Our starting design was a nanobody modelled against a largely helical face of a YCII-related domain-containing protein from the Terrabacteria group.

The target sequence: MALFAVAITFVEDEERRLKVRPTHREYLQTLLDAGKLHESGPYTDDSGALLIYDAENEAEVKEIVANDPYTAGGVIGDTTIKEWNVVFSRMKG

The starting nanobody: QVQLVESGGGLVQAGGSLRLSCAASGSILSKYLTGWYRQAPGKQRELVAAIMVSGRAFYADSVKGRFTLSRDNAKNTVYLQMNSLKPEDTAVYYCNVMAYYGYWGQGTQVTVSS

Numbering runs sequentially along each chain, without an antibody scheme. Every structure and binding verdict here came from calculation, and none from experiment.

The nanobody's CDR2 lay against the target's Glu63, Ile64 and Asn67, with Arg56 forming salt bridges to the target's Glu56 and Glu63. Leu33 in CDR1 and Met98 in CDR3 both rested on the target's Tyr27, while framework Tyr37 hydrogen-bonded to its Thr30. Each mutant was built on, and compared with, the best design so far, the incumbent.

We begin with M52K+Y101S, for which computed binding went down sharply. The binder's Met52 had packed against the target's Glu63, Ile64 and Asn67, and Tyr101 against its Lys19. The mutant had no reliable pose. Burying a charge near Ile64 could be costly, but either mutation might have been responsible.

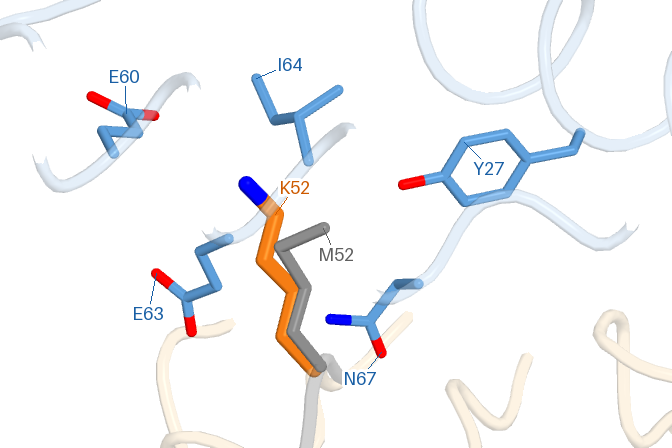
M52K, laid onto the earlier pose near Tyr27, Glu63, Ile64 and Asn67, with the old side chain gray, the new one orange and target residues blue. In every panel, a dashed line is a polar contact in that particular model; only those that persist from model to model count as bonds in the text.

Y32V+R56T was strongly disfavored by the calculation. Tyr32, in CDR1, had only grazed the target's Asn67 and Ala72, whereas Arg56 had carried two salt bridges. Threonine cannot make those, but with two mutations and no trustworthy pose, the cause stayed open.

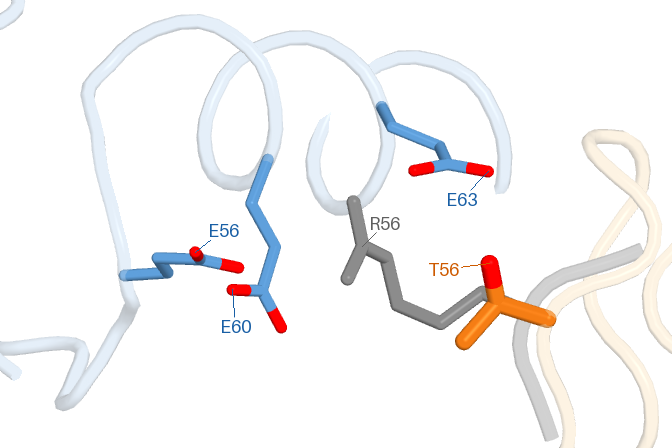
R56T, superimposed on the earlier pose, beside the target's Glu56, Glu60 and Glu63.

R56Y alone was predicted to impair binding. A neutral ring replaced a flexible cation among three target glutamates, and the complex could not be placed with confidence. Tyrosine may have fitted that acidic patch poorly.

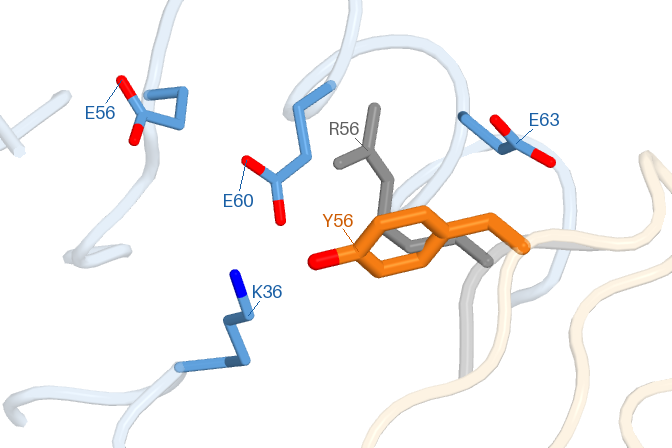
R56Y with the target's Lys36, Glu56, Glu60 and Glu63.

With Y32I, computed binding fell steeply, and no dependable pose emerged. Tyrosine's faint contacts with the target's Asn67 and Ala72 hardly explained so large a loss. Perhaps a branched side chain disturbed the shape of CDR1.

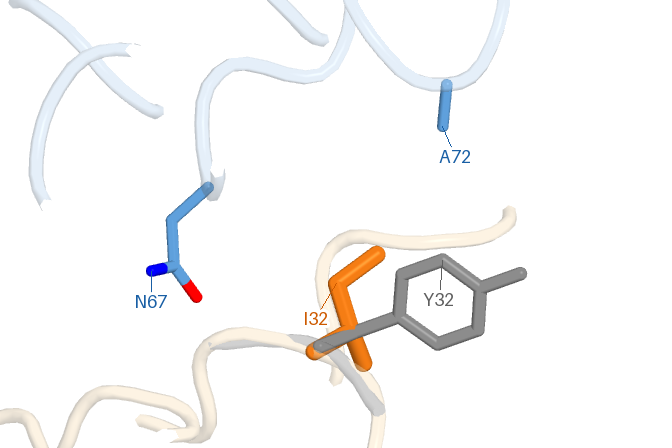
Y32I near the target's Asn67 and Ala72.

The calculation disfavored L33P+Y101H. The binder's Leu33 had packed on the target's Tyr27, and Tyr101 on its Lys19, but the new contacts were too uncertain to read. Proline restricts the backbone and removes an amide hydrogen, a plausible liability that could not be separated from the histidine.

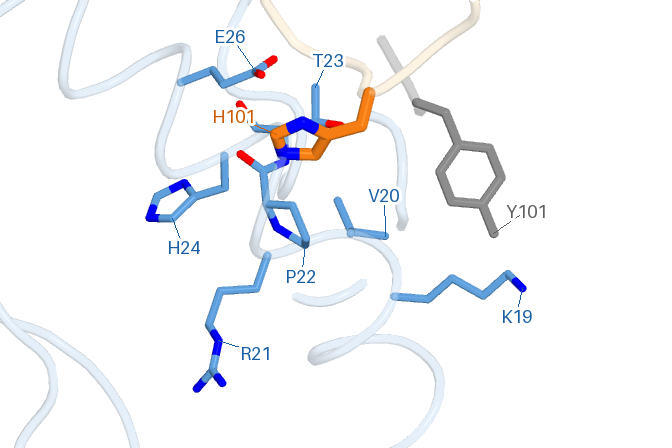
Y101H, laid onto the earlier pose, beside the target stretch from Lys19 to Glu26.

Y32R was predicted to impair binding severely, again without a credible pose. A long cation thus served no better than isoleucine beside the target's Asn67 and Ala72, and the contacts did not say why.

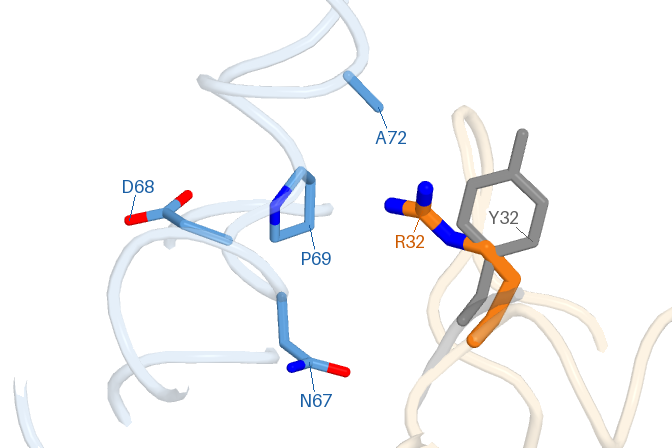
Y32R with the target's Asn67, Asp68, Pro69 and Ala72.

For Y101R, computed binding went up, and this mutant became the incumbent. Tyrosine's packing on the target's Lys19 gave way to a glancing contact with Thr23. Elsewhere, the binder's Tyr32 settled onto Ala72, while Leu47 lost the target's Asp33 and Tyr100 lost Gly73. Arginine may suit an exposed position on an acidic target, but no new salt bridge explained the gain.

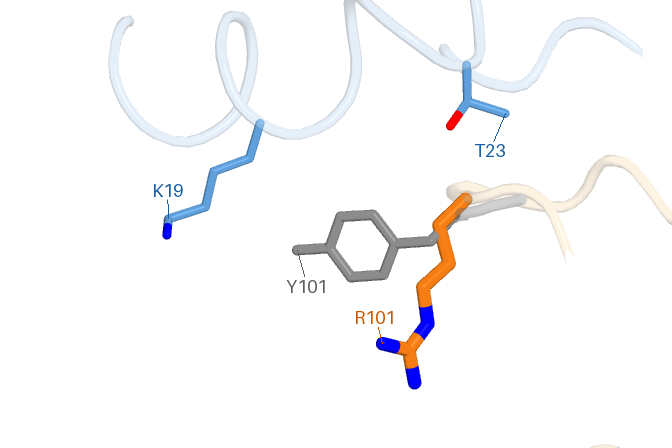
Y101R near the target's Lys19 and Thr23.

L33M+G102A was favored by the calculation, and both mutations were carried forward. In the incumbent, Leu33 had packed on the target's Tyr27 and made a backbone hydrogen bond to Asn67; methionine packed on both, without that bond. Ala102 kept glycine's backbone bond to the target's Thr23. The binder's Leu47 gained packing on Ala34, while Tyr32 and Val53 lost some on Ala72 and Asn67. Methionine's reach may have helped, though neither mutation was tested alone.

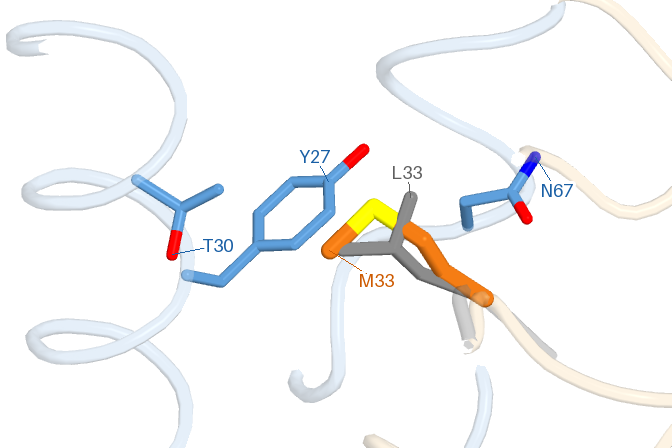
L33M among the target's Tyr27, Thr30 and Asn67.

R101Q+A102N sent computed binding down. Glutamine brushed the target's Thr23 just as arginine had, while Asn102 exchanged the backbone bond to Thr23 for a hydrogen bond to Glu26. Either that exchange or the lost positive charge could have mattered.

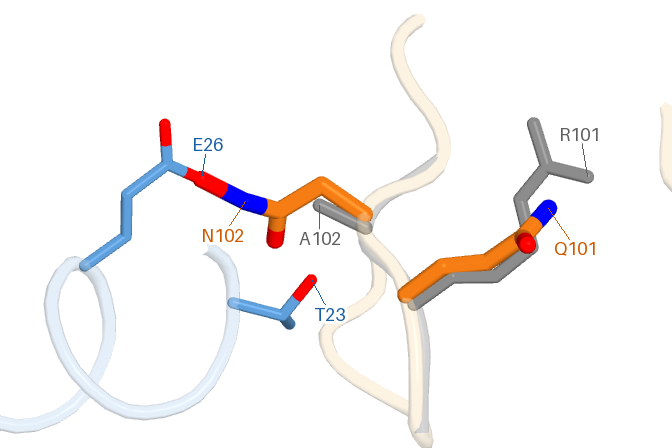
R101Q+A102N beside the target's Thr23 and Glu26.

R56N left computed binding essentially unchanged, so the incumbent stayed. The salt bridges to the target's Glu56 and Glu63 vanished, along with packing on Glu60, and asparagine scarcely reached Glu63. Meanwhile, the binder's Ser54 traded packing on Glu63 for a backbone hydrogen bond, and Phe58 gained the target's Lys36. Those adjustments may have compensated; evidently the salt bridges were dispensable here.

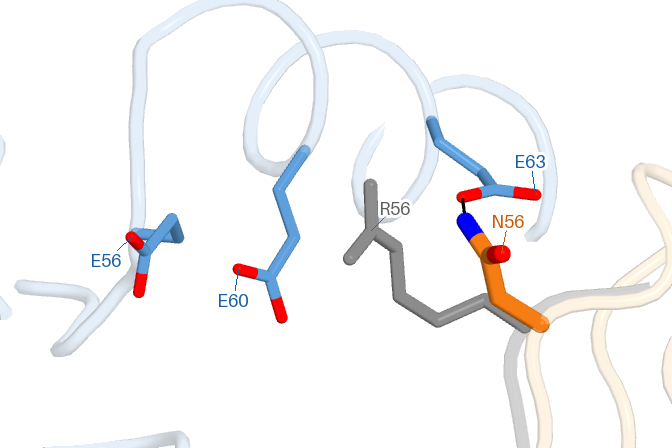
R56N facing the target's Glu56, Glu60 and Glu63.

R56I+Y100E was heavily disfavored by the calculation. Isoleucine kept only the packing on the target's Glu60, Glu100 touched Ala72 as tyrosine had, and the binder's Ala102 lost its backbone bond to Thr23. Since asparagine had been tolerated, missing salt bridges alone seemed an unlikely cause. A greasy residue among glutamates, or added negative charge, might have been.

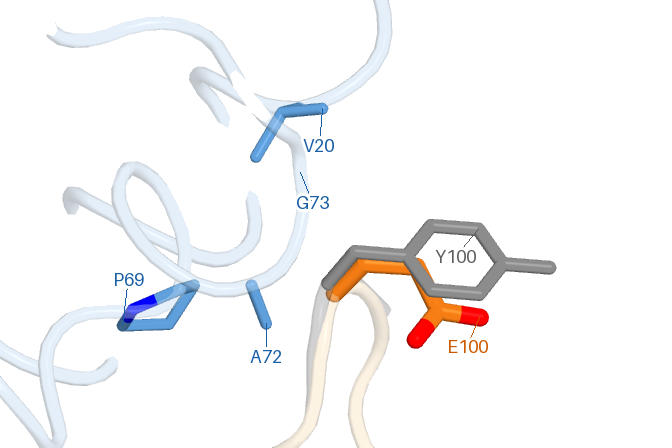
Y100E near the target's Val20, Pro69, Ala72 and Gly73.

M52L was predicted to improve binding and gave us a new incumbent. Leucine retained packing on the target's Glu63 and Asn67 but lost Ile64, while the binder's Phe58 shifted from Thr30 to Lys36. The contacts offered no clear explanation, though a less flexible hydrophobic side chain may cost less to fix in place.

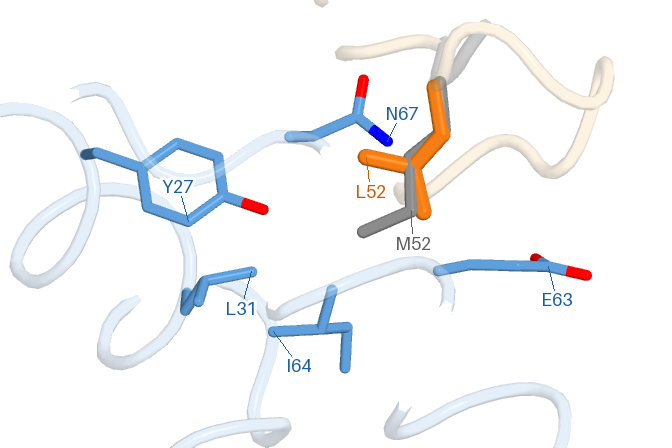
M52L among the target's Tyr27, Leu31, Glu63, Ile64 and Asn67.

Computed binding rose with Y32G+V53T, and the pair joined the incumbent. Threonine kept valine's backbone bond and packing with the target's Asn67 and added another hydrogen bond, as its hydroxyl allows. Gly32 only skimmed Asn67, and the binder's Leu52 now reached Ile64. The extra bond was an attractive explanation, but glycine may also have relaxed CDR1, where other replacements had fared badly.

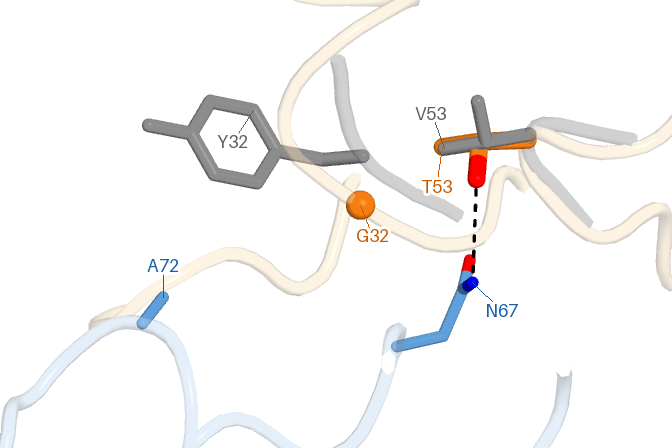
Y32G+V53T with the target's Asn67 and Ala72.

Y100T made no appreciable difference to computed binding and was not kept. Threonine still packed on the target's Ala72 and added a backbone bond to Thr23, suggesting that this CDR3 position did not need a ring.

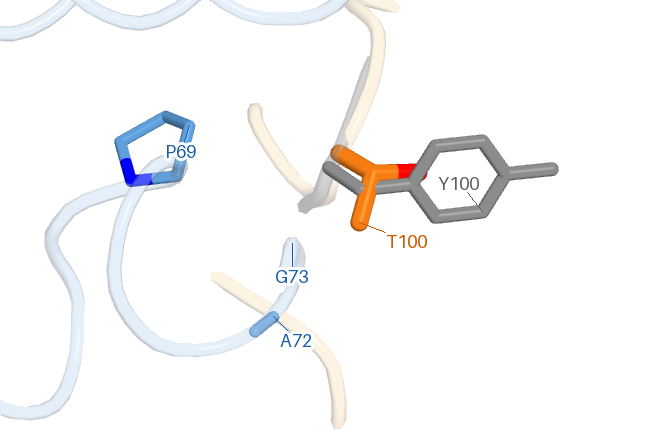
Y100T near the target's Pro69, Ala72 and Gly73.

The calculation was indifferent to R101K, so arginine remained. Both residues made only light contact with the target's Thr23, consistent with positive charge mattering more here than exact shape.

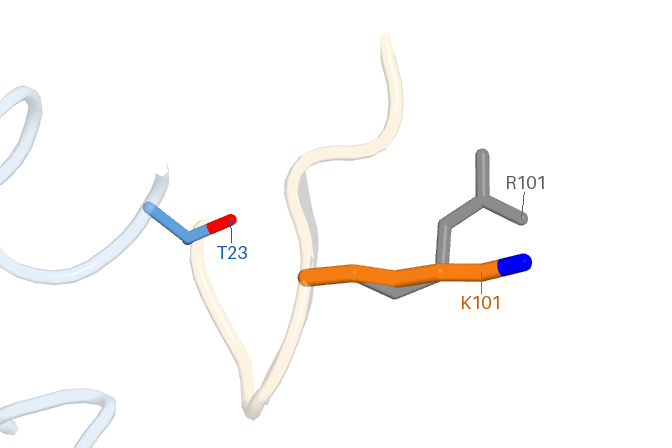
R101K beside the target's Thr23.

T53H was predicted to impair binding and was set aside. Histidine preserved the backbone bond and packing with the target's Asn67 but lost threonine's additional hydrogen bond, supporting the inference that a small hydroxyl suited this spot.

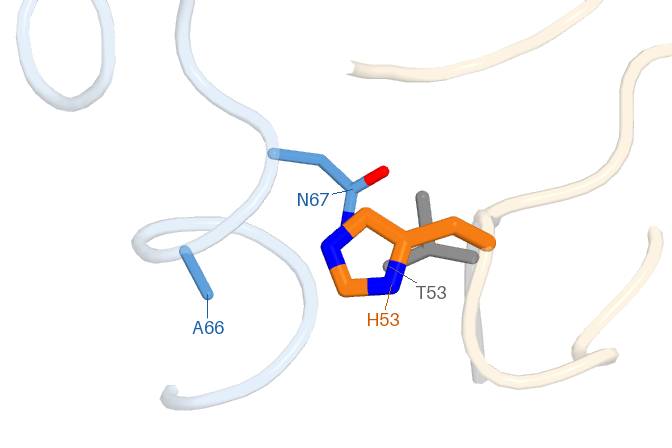
T53H beside the target's Ala66 and Asn67.

The best design overall therefore carried Y32G+L33M+M52L+V53T+Y101R+G102A. It had a confidently modelled interface, and its predicted binding far exceeded that of the start.

Its sequence: QVQLVESGGGLVQAGGSLRLSCAASGSILSKGMTGWYRQAPGKQRELVAAILTSGRAFYADSVKGRFTLSRDNAKNTVYLQMNSLKPEDTAVYYCNVMAYRAYWGQGTQVTVSS

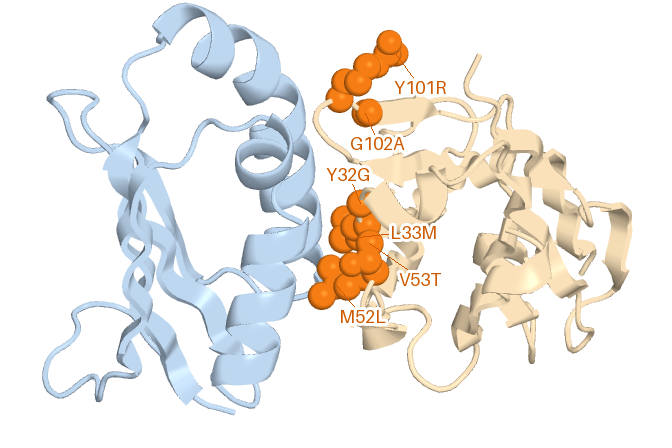
The whole final complex, with the target pale blue, the binder pale orange and side chains that differ from the start as orange spheres.

So what does this target want? The predictions favored hydrophobic side chains against its helices: the binder's Met33 and Met98 on Tyr27, Leu52 on Glu63, Ile64 and Asn67, Leu47 around Thr30 and Ala34, and Phe58 on Leu31 and Lys36. They also favored well-placed hydroxyls, with the binder's Thr53 bonding to Asn67, Ser54 to Glu63 and Tyr37 to Thr30. Of these binder positions, only 33, 52 and 53 were varied.

Facing the target's glutamates, binder position 56 accepted arginine or asparagine. Position 100 took tyrosine or threonine, and position 101 did best with a cation. Glycine at 32 and alanine at 102 were favored, each as part of a pair.

The predictions argued against isoleucine or arginine at binder position 32, histidine at 53 and tyrosine at 56. Valine at 32, proline at 33, lysine at 52, threonine or isoleucine at 56, glutamate at 100, serine, histidine or glutamine at 101 and asparagine at 102 remain only suspects, because each was disfavored alongside another mutation.